A nanobody against a Williamsia DUF3237 protein

The nanobody covered a largely loop-built surface of a DUF3237 domain-containing protein from Williamsia, with acidic side chains on one side and a glycine-rich turn and tryptophans on the other.

Target sequence: MQPTPPPLRFVTRLTVHVGEPIDLGVFPTGRRRVVPIVGGTAEGPGLSGTVRAAGADSQTLRAPDVMDLDAHYLLDTDDGAVVEVRNRGVRVAAPDDTAALLRGVPVPPDRIYFRTTPLLSSDHPDWAWLSRRVFVASALRHPDVVEVDVHEVG

Starting nanobody: QVQLQESGGGLVQAGGSLRLSCAASGTLSRIIMMGWYRQAPGKERELVAGIYASGRIKYADSVKGRFTISRDNAKNTVYLQMNSLKPEDTAVYYCAVRRKDPSDPSRIETYWGQGTQVTVSS

The predicted pose of the binder on its target:
């Protein structure tokens, strides 16, 4: 028996409201900034709730066309649990398109590769299944919102 | 499964009031939300009000201060008191219940009533 391609199951759409980026400047690793997370929602057949106004996305522009993302925040589920999210990934677009995104100017989604591997966990028994699965996501950055479609790798 | 029986819709003059009720029956364990959605012709279904198992209550911005959601746990019934009704509130109102699937912890199921028409005349 050999490994087979795993199916994907849609779990939730995170609509993450973000605040004004805090520019940290240029480092040997690239230009760094921190984007505050100020709220949002989770809506889906596997996970539903709200994004807590606590946390941030630590970003590194390591090349003119590559942004590394490292977001850490909390969800309050509709049944009262807390889910921790650690969401790392990459956003790749041509340098001019990347510069536009940094200014909050919309770029057509087909010009952007934006993919992440969120880790989800909770000590609540009804949500313990989250830390026993692998998740991948596709995302879109809008001026003050990031939409993240989280899929379970089945 | 969950069965939902709605009542209380009808025709009312602008400025008037209606009270919708929705009785839930069947398998009622692990309910995470009970509430009301509405759909006007040519528009998408939108949340009007919800009571969540966390204790949170949410209202659509367009109805805040005018509508009140409440629940009678003994009767497994959720109510929507609609005051100061406007023609813009005209829609089919649907009761909704969301529940974690008892056999699959990764699944949340949504159950819908058949809908009740609310018409607000000017």
């Amino acid at each position: 028996m050999q490994p087979t391609p795993p199916p994907l199951r849609f779990v939730t759409r995170l609509t993450v409201h973000v605040g004004e980026p805090i520019d940290l400047g240029v480092f040997p690793t690239g230009r760094r900034r921190v984007v505050p997370i100020v709220g949002g929602t989770a809506e889906g057949p596997g996970l539903s709730g709200t994004v807590r106004a606590a946390g941030a996305d630590s970003q590194t522009l390591r090349a003119p066309d590559v942004m590394d993302l490292d977001a850490h925040y909390l969800l309050d589920t509709d049944d009262g649990a807390v889910v921790e999210v650690r969401n790392r990934g990459v956003r790749v677009a041509a340098p001019d398109d990347t510069a536009a995104l940094l200014r909050g100017v919309p770029v057509p989604p087909d010009r952007i590769y934006f993919r992440t591997t969120p880790l989800l966990s909770s000590d609540h028994p009804d949500w313990a299944w989250l830390s026993r699965r692998v998740f991948v996501a596709s995302a879109l950055r809008h001026p003050d919102v990031v939409e993240v479609d989280v899929h379970e790798v089945g | 499964q969950v069965q939902l029986q709605e009542s209380g819709g009808g025709l009312v003059q602008a400025g008037g009031s209606l009270r919708l009720s929705c009785a839930a029956s069947g398998t009622l364990s692990r309910i995470i939300m009970m509430g009301w959605y509405r759909q006007a012709p040519g528009k998408e279904r939108e949340l009007v009000a919800g009571i969540y198992a966390s204790g949170r209550i949410k209202y659509a911005d367009s109805v805040k201060g005018r509508f009140t959601i409440s629940r009678d746990n003994a009767k497994n019934t959720v109510y929507l008191q609609m005051n100061s009704l406007k023609p813009e509130d005209t829609a089919v109102y649907y009761c909704a219940v969301r529940r974690k699937d008892p056999s699959d912890p990764s699944r949340i199921e949504t159950y819908w009533g058949q809908g009740t028409q609310v018409t607000v005349s000017s």

Numbering runs sequentially along each chain, without an antibody scheme. The nanobody's CDR1 and CDR2 mainly faced target D78 and D79, while CDR3 lay across target G44 to S48, D126, W127, W129 and R9. All structures were computed, and every change in binding is a prediction rather than a measurement. Each mutant was built on and compared with the incumbent, the best design up to that point.

1. K100→R changed a CDR3 lysine that lay against target D126 and W127 and hydrogen-bonded to the D126 backbone. The mutant came out behind in the prediction. Arginine kept those contacts and added salt bridges to target D79 and D126, but binder A53 lost its backbone bond to target D78, and binder I32 left D79. Those losses may have outweighed the new charge pairs.

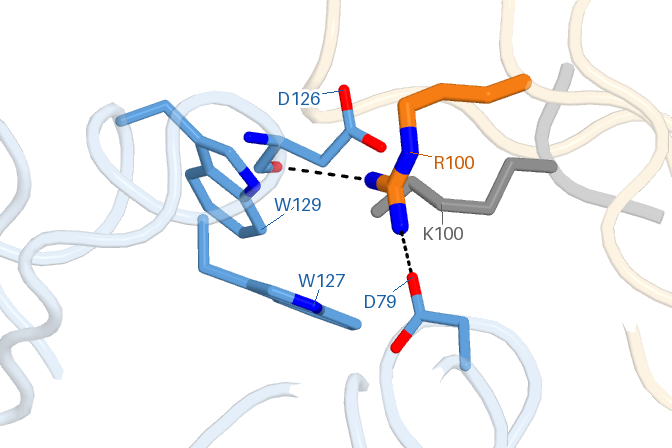
K100→R with target D79, D126, W127 and W129; in the close-ups, old side chains are gray, new ones orange and target residues blue. These views use one predicted model apiece and draw its polar contacts as dashes; only those that persist from model to model count as bonds in the text.

2. Y52→V, at a CDR2 tyrosine resting against target D78, was combined with K100→R at the lysine beside target D126 and W127. Predicted affinity increased, and this mutant became the incumbent. Valine still touched D78, arginine made both salt bridges, and binder K58 now paired with D78. Since only valine distinguished this mutant from the previous one, it was beneficial alongside R100, perhaps because a smaller side chain let CDR2 settle around D78.

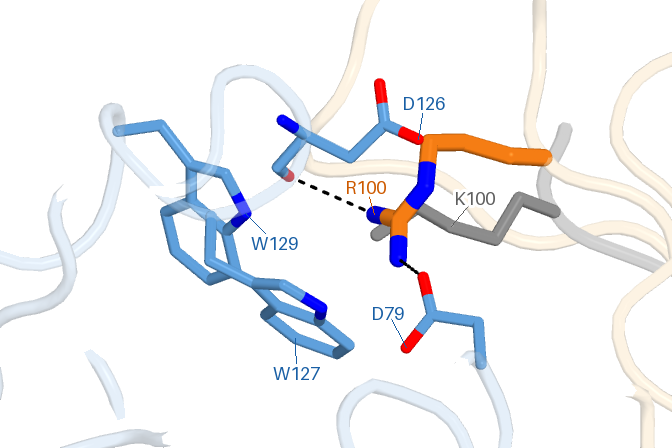
K100→R with target D79, D126, W127 and W129.

3. R100→Q removed the charge bridging target D79 and D126, while R107→K altered a CDR3 arginine touching the similarly charged target R9. The pair fell far behind in the prediction. The nanobody could not be placed reliably, so no new contacts could be read. Losing the salt bridges was a plausible cause, though the substitutions were not separated.

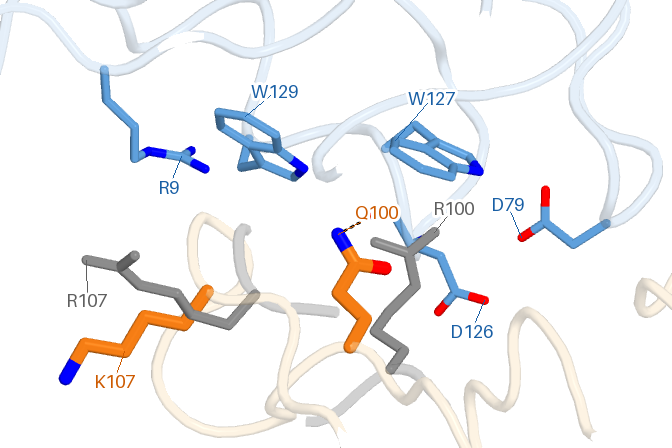
R100→Q and R107→K with target R9, D79, D126, W127 and W129.

4. I32→A shortened a CDR1 residue that grazed target D78 and D79. With it came A53→G, at a CDR2 alanine that touched D79 and bonded to D78 backbone to backbone. Predicted affinity decreased sharply. A32 made no consistent contact, and G53 only brushed the aspartates. Removing nonpolar bulk and making CDR2 more flexible could both have loosened the hold on this loop.

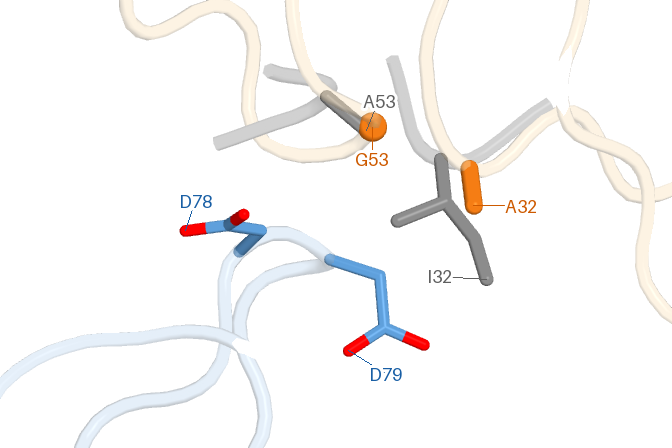
I32→A and A53→G with target D78 and D79.

5. V52→N and R107→Q put amides in place of the valine against target D78 and the arginine against target R9. This mutant came out well behind in the prediction. Asparagine bonded to the D78 backbone, but binder A53 and S54 lost their backbone-to-backbone bonds there, and glutamine scarcely reached R9. Asparagine may have competed with the existing backbone pairing, although its effect was not isolated.

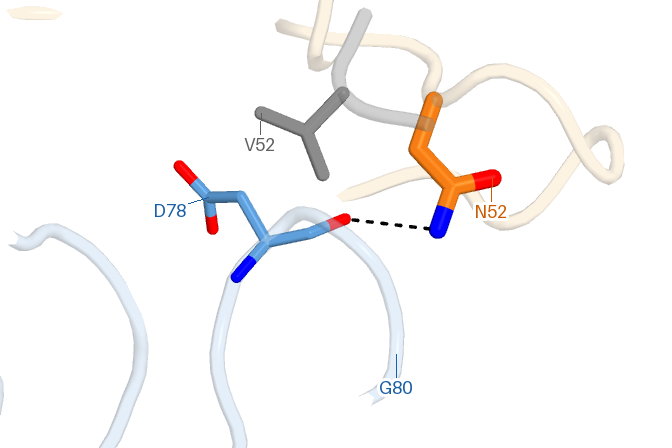
V52→N with target D78 and G80.

6. S106→P replaced a CDR3 serine that touched target W129 and bonded through its backbone to target R9. A large decrease in predicted affinity followed. Proline kept the W129 contact but not the R9 bond, and binder R98 lost its bonds to the target G44 and P45 backbone. The rigid ring probably reshaped CDR3, at a cost that new contacts elsewhere did not repay.

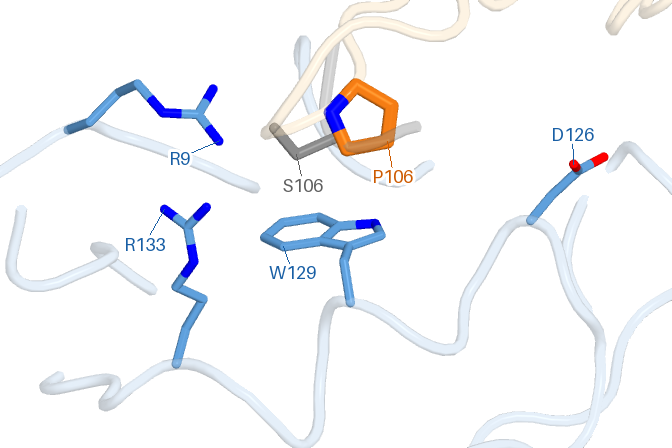
S106→P with target R9, D126, W129 and R133.

7. S54→G removed a CDR2 hydroxyl that bonded to the target D78 backbone, and S106→Y enlarged the serine beside target R9 and W129. The prediction put this mutant far behind. Glycine kept only the backbone-to-backbone bond. Tyrosine spread over target R9, V11, P45, G46 and W129 and bonded to E152, but the nanobody moved, and binder K58 lost its salt bridges to target E43 and D78. Accommodating the ring may have displaced the rest of the interface.

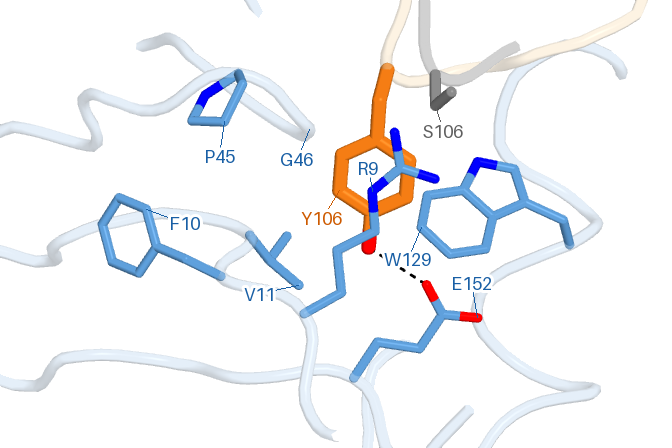
S106→Y with target R9, F10, V11, P45, G46, W129 and E152, the old binder superimposed on the new pose.

8. R107→S took away the arginine lying against target R9. Predicted affinity was essentially unchanged, and the incumbent stayed. Serine made no lasting target contact, so lost packing may have balanced relief from charge repulsion. This tolerance suggested that R100→Q and V52→N were the likelier culprits in mutants 3 and 5.

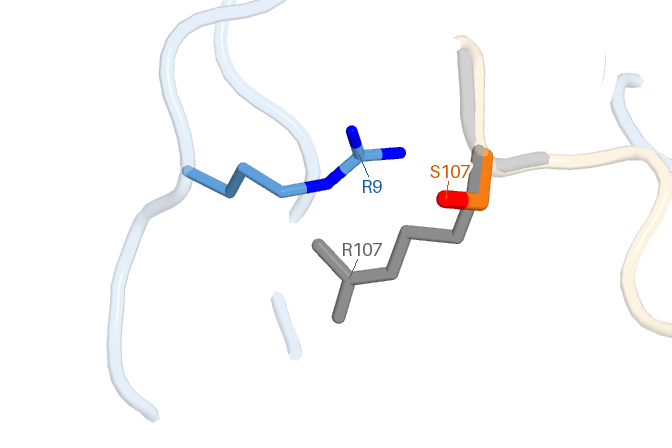
R107→S with target R9.

9. R98→K changed the CDR3 arginine bonded to the target G44 and P45 backbone, and S106→D put a charge on the serine beside target R9 and W129. Predicted affinity decreased steeply. Lysine, shorter and with fewer hydrogen-bond donors, lost steady contact. Aspartate paired with target R133 but sat near the acidic E152. Either the lost bonds or that repulsion could have been responsible.

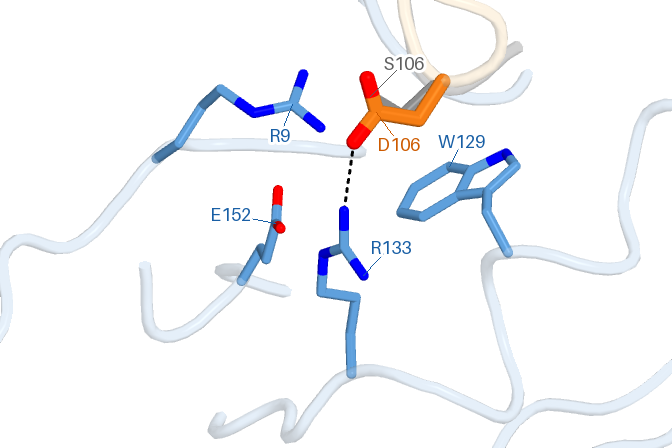
S106→D with target R9, W129, R133 and E152.

10. I108→F altered a CDR3 isoleucine that touched only target G46 in the incumbent. The mutant came out ahead in the prediction and became the incumbent, retaining V52 and R100. Phenylalanine lay against target P45, G46, L47 and W127, and its backbone bonded to that of P45. The flat ring apparently suited this nonpolar patch well enough to offset lost contacts, including the salt bridge from binder R100 to target D126.

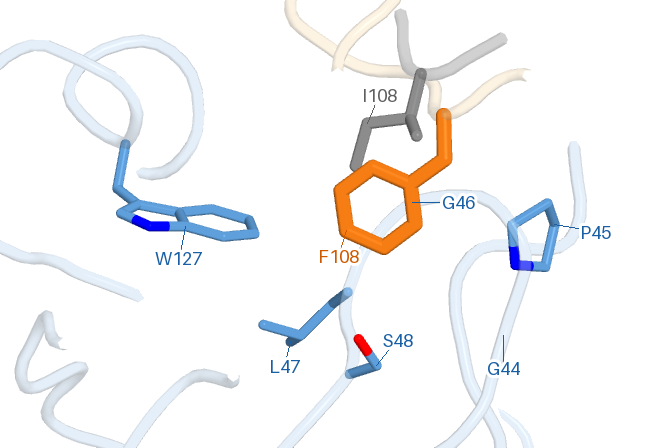
I108→F with target G44, P45, G46, L47, S48 and W127.

11. V52→M lengthened the valine against target D78, while S54→D replaced the serine bonded to that residue's backbone. Together they came out far behind in the prediction. Both new residues touched D78, and D54 also reached target G80, but serine's side-chain bond was gone. Added bulk at 52 or a negative charge beside the acidic loop could explain the decrease.

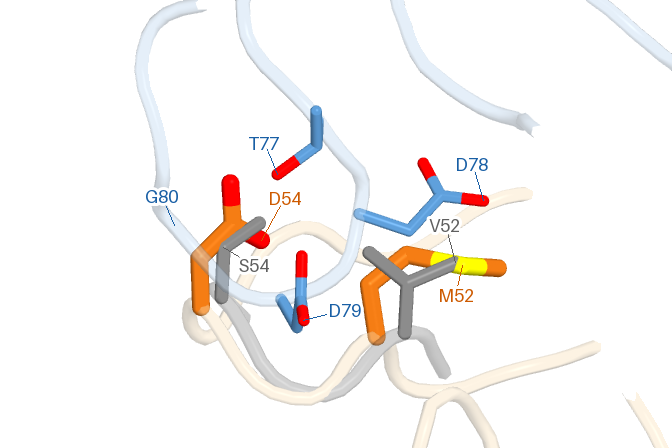
V52→M and S54→D with target T77, D78, D79 and G80.

12. P105→V exchanged a CDR3 proline whose backbone bonded to target W129. The prediction left the mutant level with the incumbent, which was kept. Valine rested against W129 without that bond, so one modest interaction seemingly substituted for another.

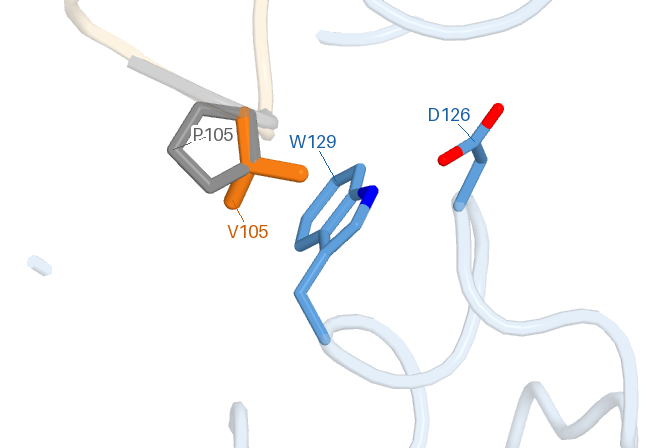
P105→V with target D126 and W129.

13. S54→G removed the hydroxyl bonded to target D78, and R100→K restored lysine where arginine paired with target D79. Predicted affinity decreased. Glycine kept its backbone bond, and lysine held target D126 and W127, but the hydroxyl bond and the D79 salt bridge disappeared. Either loss may have mattered; mutant 1 had shown that arginine was not preferable in every background.

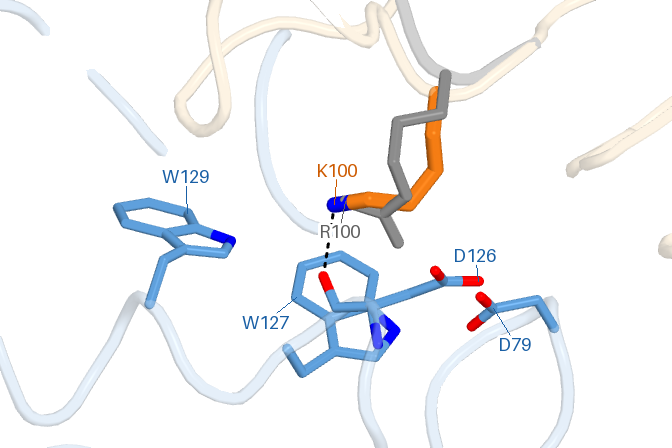
R100→K with target D79, D126, W127 and W129.

14. F108→W enlarged the ring lying against target P45, G46, L47 and W127. It came out far behind in the prediction. Tryptophan kept those contacts, reached target S48 and added a bond to the P45 backbone. The contacts did not explain the result, though the larger ring may have fitted with strain.

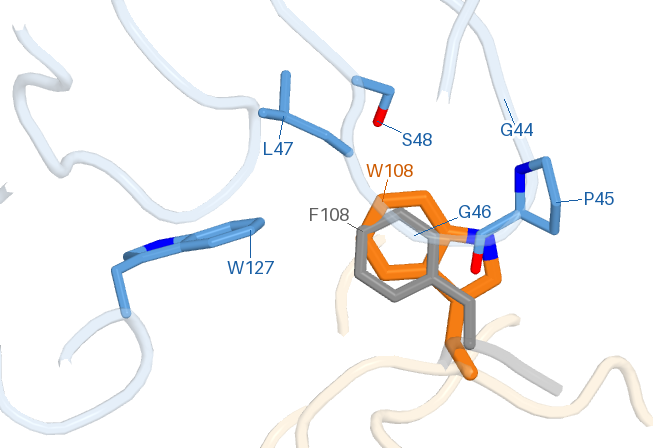
F108→W with target G44, P45, G46, L47, S48 and W127.

15. R30→K changed the CDR1 arginine paired with target D126. Predicted affinity held about steady, and the substitution was not carried forward. Lysine kept the salt bridge and lay against D126, suggesting that either positive side chain served.

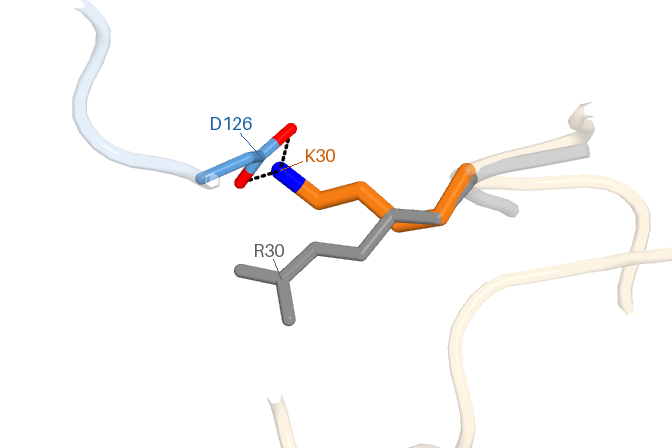
R30→K with target D126.

The best design was mutant 10, carrying Y52→V, K100→R and I108→F, and it came out far ahead of the start in the prediction, with a confidently modelled interface.

Final nanobody: QVQLQESGGGLVQAGGSLRLSCAASGTLSRIIMMGWYRQAPGKERELVAGIVASGRIKYADSVKGRFTISRDNAKNTVYLQMNSLKPEDTAVYYCAVRRRDPSDPSRFETYWGQGTQVTVSS

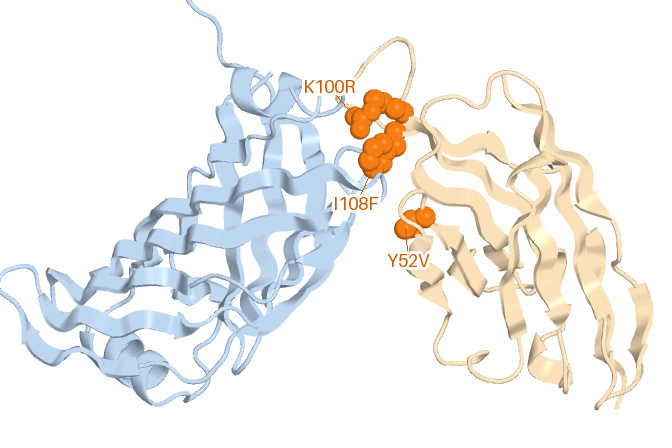
The final complex, with the target pale blue, the binder pale orange and side chains that differ from the start as orange spheres.

Against this target, the predictions favored a compact, nonpolar valine at binder 52, with A53 and S54 pairing with the target D78 backbone. They favored positive side chains facing the acidic residues: arginine or lysine at binder 30 for target D126, R98 near target E43, and R100, in the company of V52, for target D79. In CDR3, they favored phenylalanine at 108 over isoleucine or tryptophan for the patch formed by target P45, G46, L47 and W127, and a small serine at 106 beside target W129. Binder positions 105 and 107 tolerated valine and serine, respectively.

The predictions argued against proline at binder 106 and tryptophan at 108. Less certainly, because they were tested only in pairs, they disfavored tyrosine or aspartate at 106, asparagine or methionine at 52, aspartate at 54, trimming residues 32, 53 or 54, lysine at 98 and loss of charge at 100. Extra contacts alone did not ensure higher predicted affinity.